Interviewer: The target is CRISPR-associated endoribonuclease Cas2: MHVIIVYDVAEERVNKVNKFLRSYLHWIQNSVFRGDITQSQLQAIKDGIKGIIEEDYDSVTIYVLPSEKYLKVINIGIEKGTTDMIF

The starting antibody Fv, numbered sequentially along each chain, is: VH: QVQLVQSGAEVKKPGSSVKVSCKASGYIDKTNPTNWVRQAPGQGLEYLGEIFAFADMANYNEKFKGRVTITADKSTSTAYMELSSLRSEDTAVYYCARDDDDPGGDLVAMGVWGQGTMVTVSS VL: DVVMTQSPLSLPVTLGQPASISCRSSQSVLSDRGQNFLYWFQQRPGQSPRRLIYQGSNRDSGVPDRFSGSGSGTDFTLKISRVEAEDVGVYYCMQDGQLPSTFGQGTKLEIK

A model of the two together, with the target as the first chain:
């Protein structure tokens, strides 16, 4: 499956969420990661994120697609990560 | 307060494997990753990978793809790095280094280091 | 990989004088939240590395205030205002903004 993870996490926790997610996914832009994962990896991501965030204050949203072919990407303006940071 | 203690020096033959341990003592945030870094004699520092032990999630430098395996045992607060298919170029001191938090609680890299483990690969 | 380039690679300094070490990254290490994922380490002879500066300019607890870091994006500097005998060793910059984390070549500081 292909997932897109978008988060809004407090400053004292944001670097840990970022570093954890780069283990599974590719950084796209500010607080956005995506990539291909298995169901067991998705569960590990969910459990790991719950271990890091404060659920009363932080927000993490996971969009799940059957595969990347269902994702159409349209870029307007500067393409982030074009300096070899994404994919 | 936090200490990282590594296993002792090892002498290995080419083609074999080595497994280095890194035991944490003292308080550390369980969600902070442990990193592995090596240094060949007279050379600079080289990153091997990291592990988030609480989630059993390892991440590797692609340069070592297929040769490095990083694992952890949460019950003993110990991380392990295994390097396979050893070559003479793998002769180095291997360090573990754990991320810590700044005063604001933000994650910062490699604040606590182990004493290093010398691995010598020779025939 | 992000290439970290240090200058100079060898730095002989008279005791009590200032020292300055440059680090340049091939890509920006500045996050979109305004943090520089740039670190400075000291390795004294025969010892493990010790972190001095985190995120470009923040001094670690227990690091003397004669050490300071500055810079942003791709260009960073570590300064020692008055070199002491205990400062002898190799200094490394490191980026942790992208996998793999990468180190500069090291700058060997010696008392001349």
């Amino acid at each position: 499956m292909h997932v897109i993870i978008v988060y809004d996490v407090a400053e004292e926790r944001v670097n840990k969420v970022n570093k954890f997610l780069r283990s599974y996914l590719h950084w796209i832009q500010n607080s956005v990661f995506r990539g291909d994962i298995t169901q067991s990896q998705l569960q590990a991501i969910k459990d790991g994120i719950k271990g890091i965030i404060e659920e009363d204050y932080d927000s993490v949203t996971i969009y799940v697609l059957p595969s990347e072919k269902y994702l159409k990407v349209i870029n307007i303006g500067i393409e982030k990560g074009t300096t070899d940071m994404i994919f | 307060q936090v200490q990282l203690v590594q296993s002792g020096a090892e002498v290995k033959k080419p083609g074999s494997s080595v497994k280095v341990s890194c035991k944490a003592s003292g308080y550390i945030d369980k969600t902070n990753p442990t990193n592995w870094v090596r240094q060949a004699p007279g050379q600079g520092l080289e990153y091997l990978g990291e592990i988030f032990a609480f989630a059993d999630m390892a991440n590797y430098n692609e340069k070592f793809k297929g040769r490095v395996t990083i694992t952890a045992d949460k019950s003993t607060s110990t991380a392990y790095m295994e390097l396979s298919s050893l070559r003479s170029e793998d002769t180095a001191v291997y360090y573990c280094a754990r991320d810590d938090d700044d005063p604001g609680g933000d994650l910062v890299a490699m604040g606590v280091w182990g004493q290093g483990t010398m691995v010598t690969v020779s025939s | 990989d992000v290439v970290m380039t240090q200058s100079p690679l060898s730095l002989p300094v008279t005791l009590g004088q200032p020292a300055s070490i440059s680090c340049r990254s091939s890509q920006s290490v500045l996050s979109d939240r305004g943090q520089n994922f740039l670190y400075w380490f000291q390795q004294r002879p025969g010892q493990s590395p010790r972190r001095l500066i985190y995120q470009g300019s923040n001094r670690d607890s227990g690091v003397p205030d004669r050490f300071s870091g500055s810079g942003s994006g791709t260009d960073f500097t570590l300064k020692i205002s008055r070199v002491e005998a205990e400062d002898v060793g190799v200094y490394y910059c490191m980026q942790d903004g992208q996998l793999p984390s990468t180190f500069g070549q090291g700058t060997k500081l010696e008392i001349k």

All structures and outcomes here are computed, not measured.

How does a mutant with heavy Asp106→Asn and light Phe37→Ala fare?

Designer: It ranks about level with the start, which remains the incumbent. Heavy Asp106 in CDR-H3 hydrogen-bonds to target Asn15, and light Phe37 in CDR-L1 rests against the same residue. The new asparagine only skims target Glu11, Glu12 and Asn15, while the alanine makes no lasting contact. The old contacts seem dispensable in this setting.

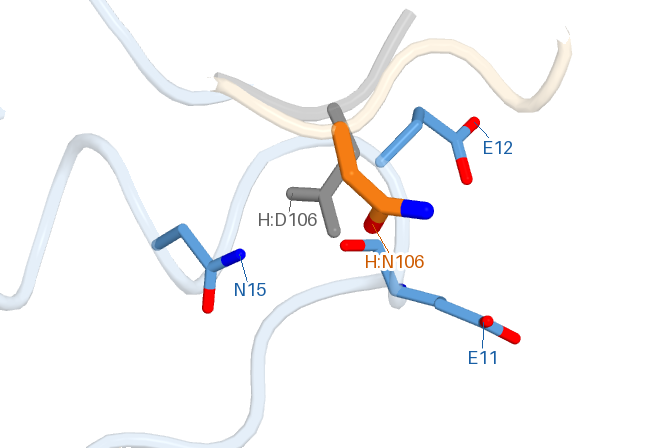
Heavy Asp106→Asn, with the old side chain in gray, the new one in orange and target Glu11, Glu12 and Asn15 in blue. Only one of the repeated predictions is pictured each time, with dashes for its possible hydrogen bonds; the discussion ignores those that don't recur across predictions.

Interviewer: What about heavy Asp99→Glu?

Designer: That ranks worse. The aspartate, in CDR-H3, forms a salt bridge with target Lys19, whereas the mutant cannot be placed reliably on the target. Glutamate keeps the charge and adds a methylene group, so the extra length may fit poorly here.

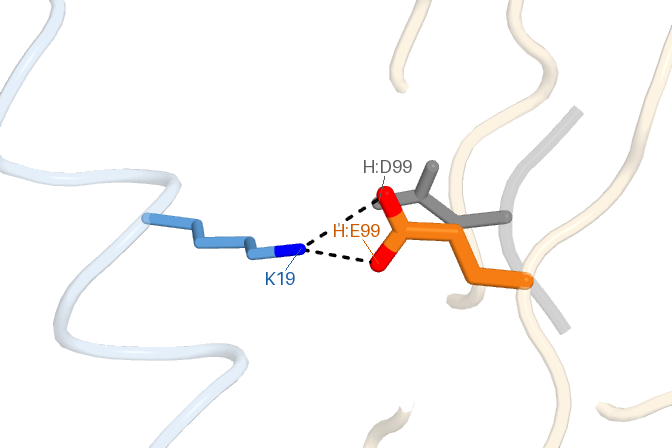
Heavy Asp99→Glu, shown with target Lys19.

Interviewer: And heavy Asn32→Tyr together with heavy Gly105→Tyr?

Designer: The pair comes out behind in the prediction. Heavy Asn32 in CDR-H1 hydrogen-bonds to target Lys16, and heavy Gly105 in CDR-H3 grazes target Glu12. With the tyrosines, the binding geometry is uncertain. Large rings could crowd either site, and replacing glycine restricts the backbone, but I cannot tell which mutation is responsible.

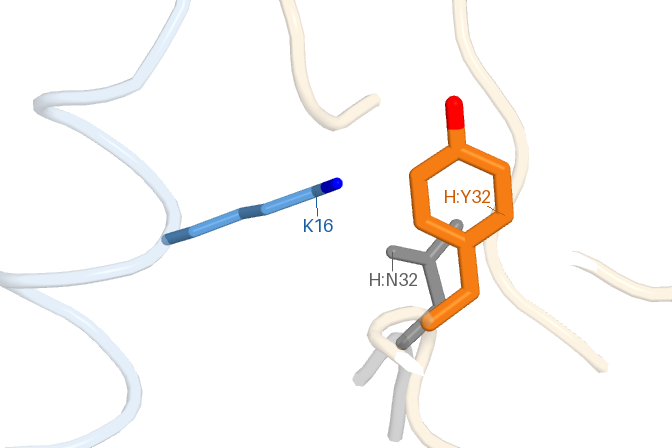
Heavy Asn32→Tyr, shown with target Lys16.

Interviewer: What happens with heavy Phe54→His and heavy Ala109→Val?

Designer: This mutant is predicted to improve binding and becomes the incumbent. Heavy Phe54 in CDR-H2 lies against target Phe20, Gly48 and Ile52. Histidine keeps the packing with Gly48 and Ile52 and adds a hydrogen bond to the Gly48 backbone. A polar ring plausibly suits a helix where glycine leaves the backbone accessible.

Heavy position 109 in CDR-H3 only brushes target Lys19, before and after. Elsewhere, heavy Thr31 gains contact with target Gly51, and light Asp32 shifts its packing from target Asn30 to Trp27. Heavy Glu50 loses its salt bridge to target Arg22, and light Gln98 leaves target Met85. The histidine offers the more visible explanation, but the valine could contribute too.

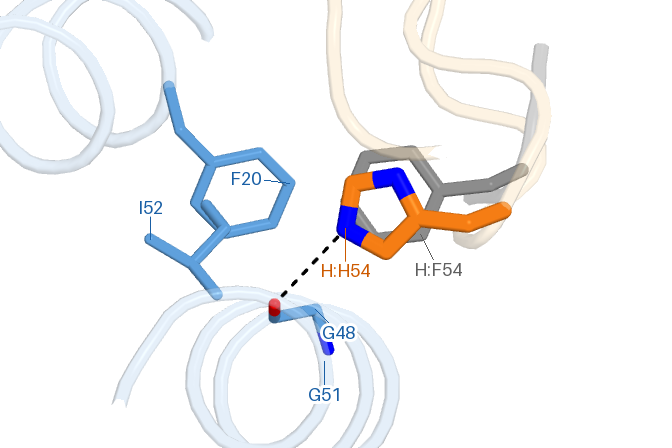
Heavy Phe54→His, with target Phe20, Gly48, Gly51 and Ile52.

Interviewer: How do heavy Asp99→Gln and light Leu99→Met compare with that incumbent?

Designer: They are far inferior by the score. Glutamine removes the charge that pairs heavy Asp99 with target Lys19. In CDR-L3, a flexible methionine replaces the branched leucine lying against target Arg22. No dependable model of the complex emerges, so the cost could come from either or both.

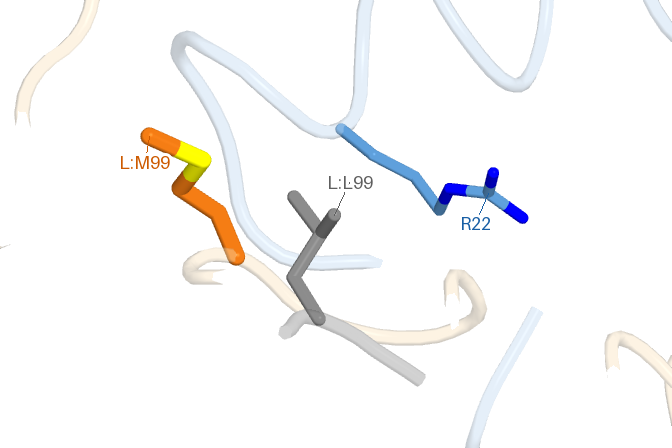
Light Leu99→Met, shown with target Arg22.

Interviewer: What do light Ser31→Asn and light Gln35→Glu do?

Designer: They come out ahead in the prediction, and both are carried forward. In CDR-L1, light Ser31 scarcely reaches target Phe87, whereas the larger asparagine settles against this loop residue. Light Glu35 preserves the glutamine's hydrogen bond to target Asn15. Longer reach at one position or a charged acceptor at the other could help, though their effects are not separated.

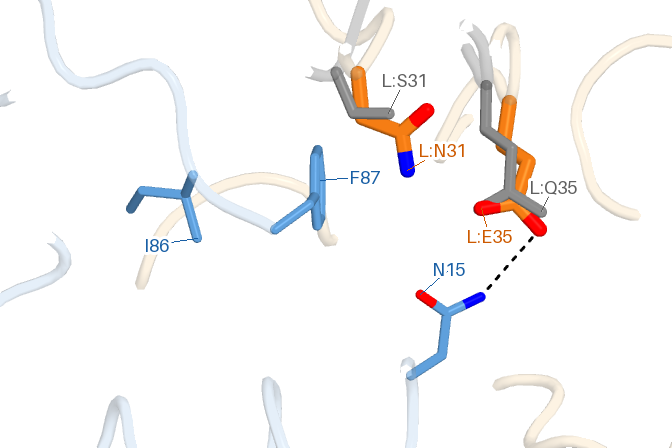
Light Ser31→Asn and Gln35→Glu, with target Asn15, Ile86 and Phe87.

Interviewer: And heavy Asp106→Thr on its own?

Designer: The score is essentially unchanged, so the incumbent stays. Threonine still sits against target Asn15 but lacks the aspartate's hydrogen bond. Target Lys16 loses a salt bridge with heavy Asp101 and gains a hydrogen bond with heavy Thr31, while light Asn31 and Phe37 pick up target Ile86. These gains and losses may cancel.

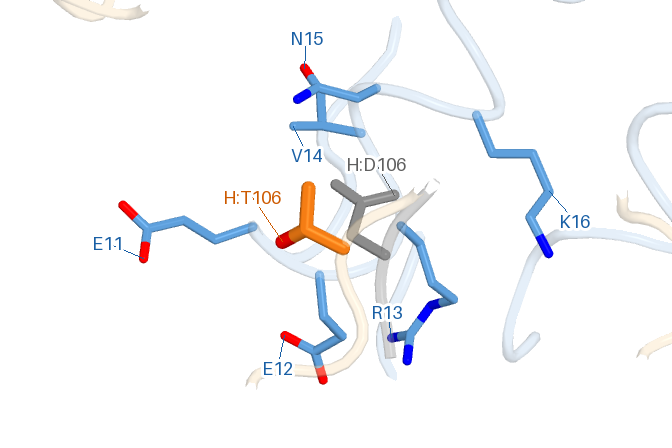
Heavy Asp106→Thr, with the target stretch from Glu11 to Lys16.

Interviewer: Where does heavy Phe52→Asp land?

Designer: It ranks far worse. This CDR-H2 ring presses against target Lys19 and Phe20, and with aspartate the prediction finds no convincing arrangement. An acid near lysine might look attractive, but lysine's hydrocarbon stem and the neighbouring phenylalanine present a greasy surface, probably a poor home for a small, charged group.

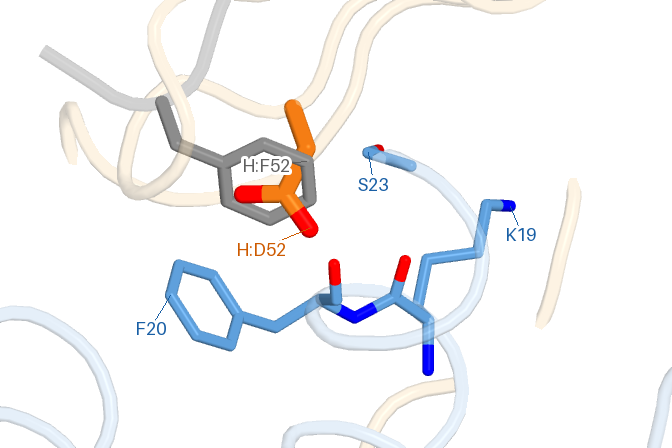
Heavy Phe52→Asp, with target Lys19, Phe20 and Ser23.

Interviewer: What about heavy His54→Asn with light Gln98→Glu?

Designer: That combination is predicted to impair binding severely. In the incumbent, heavy His54 touches target Gly48 and light Gln98 in CDR-L3 touches target Asp84, each hydrogen-bonding to its partner's backbone. The mutant's placement is unresolved. Asparagine may lack the ring's reach, and glutamate gives up a hydrogen-bond donor while bringing negative charge near an aspartate. Either could matter.

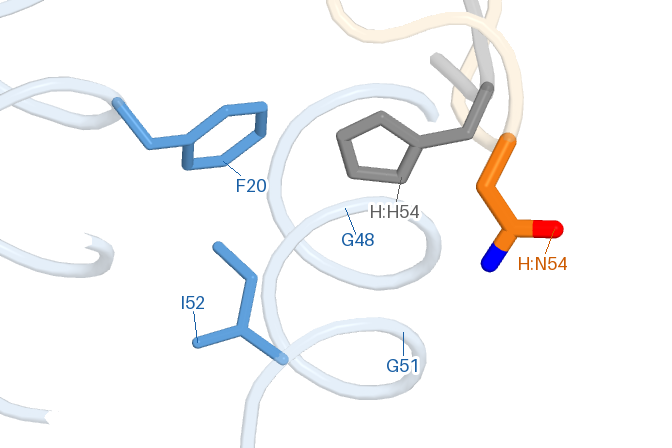
Heavy His54→Asn, with target Phe20, Gly48, Gly51 and Ile52.

Interviewer: Suppose the mutations are heavy Leu107→Asn and light Asp96→Asn?

Designer: The mutant is inferior by the score. Light position 96 in CDR-L3 keeps its backbone hydrogen bond to target Arg22 but loses its salt bridges to Lys19 and Arg22. Heavy Asn107 in CDR-H3 retains the leucine's packing against target Lys16 and Lys19, and adds a hydrogen bond to Lys19. Heavy Gly105 and Asp106 gain hydrogen bonds to target Lys16 as heavy Asn32 loses its own. I infer that the new polar contacts do not repay the lost charge pairing, the lost hydrophobic character, or both.

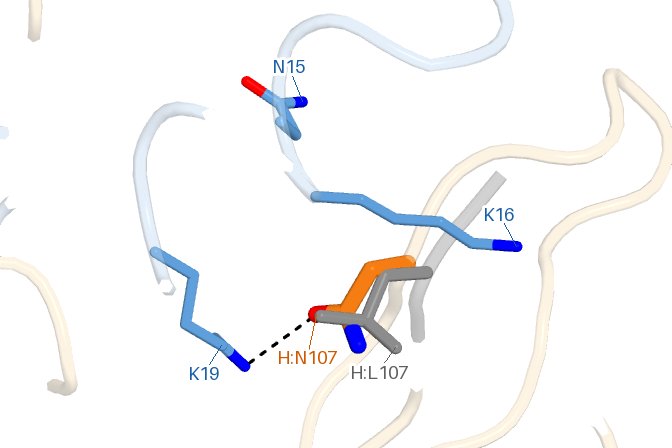
Heavy Leu107→Asn, with target Asn15, Lys16 and Lys19.

Interviewer: How about heavy Thr31→Trp plus heavy Met57→Phe?

Designer: They come out far behind in the prediction. Heavy Thr31 in CDR-H1 fits against target Gly51 and Ile52, and heavy Met57 in CDR-H2 against target Phe20 and Tyr24. Bulky, rigid rings may overfill these spaces along the helices, although there is no trustworthy mutant structure to confirm a clash.

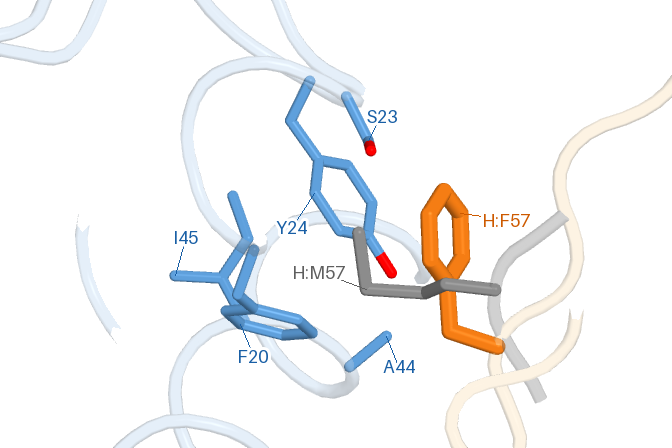
Heavy Met57→Phe, with target Phe20, Ser23, Tyr24, Ala44 and Ile45.

Interviewer: What does light Ser101→Leu do?

Designer: It is predicted to boost binding greatly, giving a new incumbent. The serine in CDR-L3 has no persistent target contact, and leucine only grazes target Arg22, so direct contact does not explain the gain. Elsewhere, light Asn31 and Phe37 gain packing with target Ile86, and light Phe37 also meets target Lys19. Leucine may help seat the light-chain loops. The salt bridges from heavy Asp99 to target Lys19 and from light Asp96 to target Arg22 disappear, suggesting that neither is indispensable.

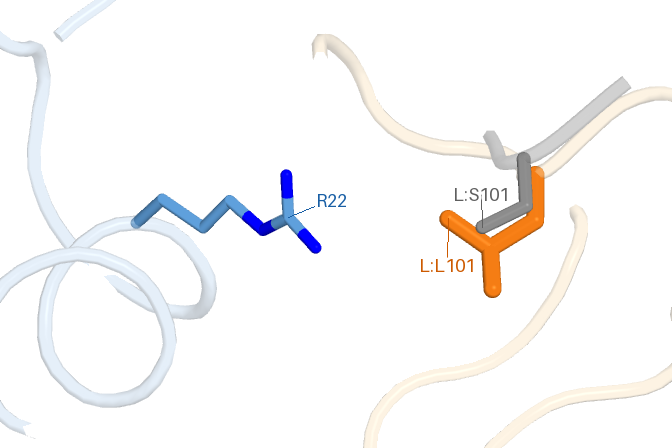
Light Ser101→Leu, shown with target Arg22.

Interviewer: And heavy Phe52→Leu combined with heavy Leu107→Asp?

Designer: This mutant ranks far worse. In the incumbent, heavy Phe52 meets target Phe20, and heavy Leu107 lies along target Lys16 and Lys19. The mutations remove an aromatic face and swap a hydrophobic side chain for a charged one, leaving no well-defined complex. Lost packing is a reasonable guess that fits the other mutants at these positions.

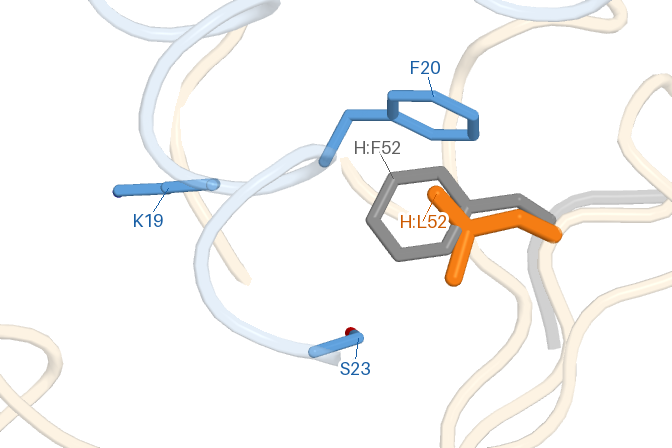
Heavy Phe52→Leu laid onto the incumbent's pose, with target Lys19, Phe20 and Ser23.

Interviewer: What is the result for light Asn31→Gly and light Leu99→Gln?

Designer: Together they are predicted to diminish binding sharply. Light Asn31 nestles against target Ile86 and Phe87 and hydrogen-bonds to the Phe87 backbone, whereas glycine merely brushes target Trp27. At light position 99, close packing with target Arg22 fades to a marginal touch. Light Glu35 and Phe37 also let go of target Asn15. Heavy Glu50 and Asp99 regain salt bridges to target Lys19, but these apparently cannot compensate for the loosened light chain.

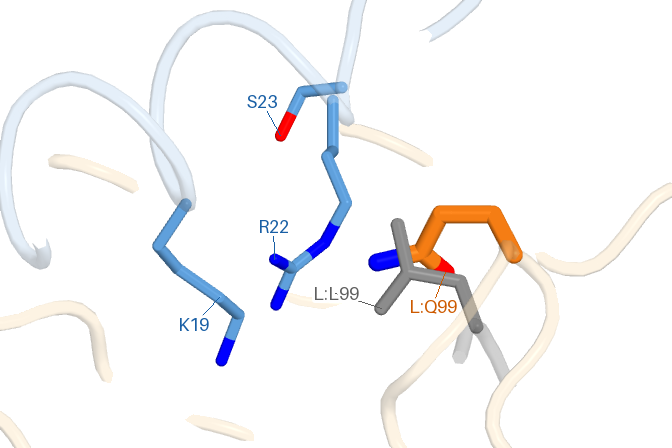
Light Leu99→Gln, with target Lys19, Arg22 and Ser23.

Interviewer: How does light Tyr39→Thr fare?

Designer: By the score it is far inferior. This CDR-L1 tyrosine makes only glancing contact with target Lys19, yet the mutant has no reliable docking arrangement. The contacts do not account for that. The ring may support the surrounding loops in a way that threonine cannot.

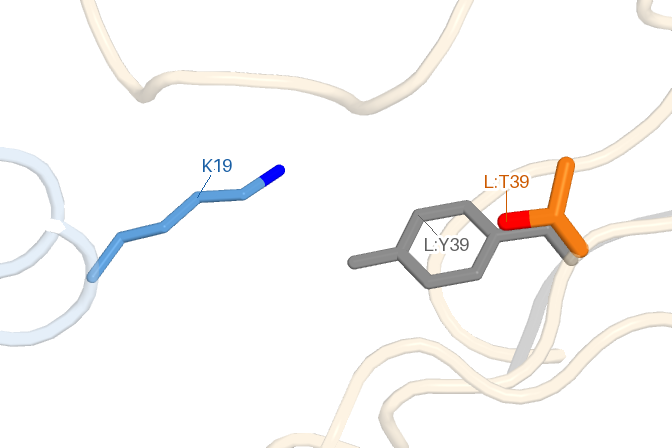
Light Tyr39→Thr, shown with target Lys19.

Interviewer: What about heavy Thr31→Trp, this time with light Glu35→Arg?

Designer: The pair comes out far behind in the prediction, with its position on the target uncertain. Tryptophan again replaces a compact residue against target Gly51 and Ile52. Arginine reverses the charge and lengthens the side chain that hydrogen-bonds to target Asn15. Both tryptophan mutants fare badly, which casts suspicion on it, but it never appears alone.

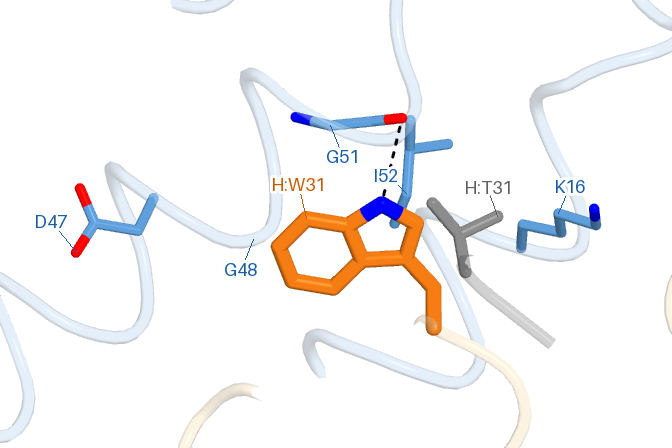
Heavy Thr31→Trp, with target Lys16, Asp47, Gly48, Gly51 and Ile52.

Interviewer: And heavy Asp106→Asn with light Phe37→Leu?

Designer: That ranks far worse, so the incumbent stands. Heavy Asn106 again gives up the hydrogen bond to target Asn15. Light Phe37 by now lies against target Asn15, Lys19, Ile86 and Phe87, and leucine holds none of them steadily. Light Asn31 loses target Phe87 too.

Compare the same heavy mutation paired with light Phe37→Ala, which makes little difference in the starting design. The ring seems to matter more once it also engages target Lys19 and the target's terminal loop, though the replacement differs as well as the background.

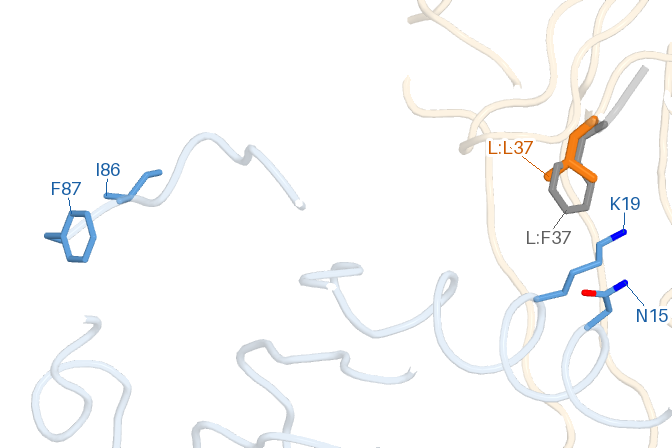
Light Phe37→Leu, with target Asn15, Lys19, Ile86 and Phe87.

Interviewer: Which design is best overall?

Designer: The one carrying heavy Phe54→His and Ala109→Val with light Ser31→Asn, Gln35→Glu and Ser101→Leu. It ranks far better than the start, and its interface is predicted with confidence.

Its sequence is: VH: QVQLVQSGAEVKKPGSSVKVSCKASGYIDKTNPTNWVRQAPGQGLEYLGEIFAHADMANYNEKFKGRVTITADKSTSTAYMELSSLRSEDTAVYYCARDDDDPGGDLVVMGVWGQGTMVTVSS VL: DVVMTQSPLSLPVTLGQPASISCRSSQSVLNDRGENFLYWFQQRPGQSPRRLIYQGSNRDSGVPDRFSGSGSGTDFTLKISRVEAEDVGVYYCMQDGQLPLTFGQGTKLEIK

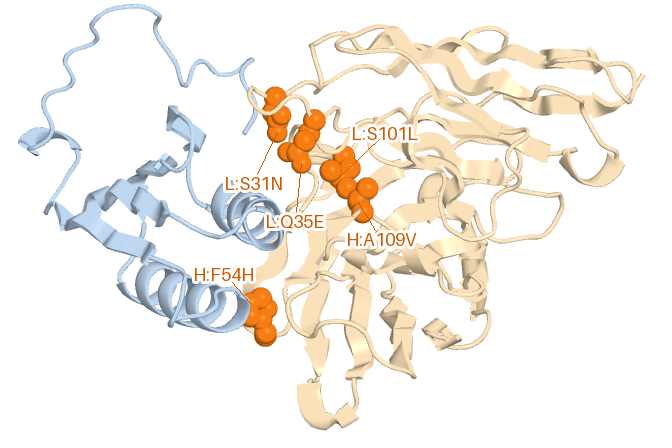
The whole final complex, with the target in pale blue, the binder in pale orange and side chains that differ from the start as orange spheres.

Interviewer: So what does this target want from a binder?

Designer: The predictions favor nonpolar packing along its helices, flanked by acidic and polar groups. On the heavy chain, that means aromatic Phe52 and flexible Met57 against target Phe20, hydrophobic Leu107 along target Lys16 and Lys19, and compact Thr31 by target Gly51 and Ile52. A hydrogen-bonding ring at heavy position 54 reaches the backbone of target Gly48.

Acids meet the target's lysines: heavy Asp29 and Asp101 pair with Lys16, light Asp96 with Lys19, and light Asp32 with Lys80. On the light chain, the predictions also favor an amide at 31 and an aromatic ring at 37 against target Ile86 and Phe87, and a hydrogen-bond acceptor at 35 for target Asn15. Leucine suits light position 99 against target Arg22, and light position 101, where its benefit appears indirect.

They disfavor an acid at heavy 52, lengthening heavy Asp99 and shrinking light Tyr39. With less certainty, because the mutations come in pairs, they also argue against bulky rings at heavy 31, 32, 57 and 105, polar replacements for the interface leucines, and neutralizing light Asp96.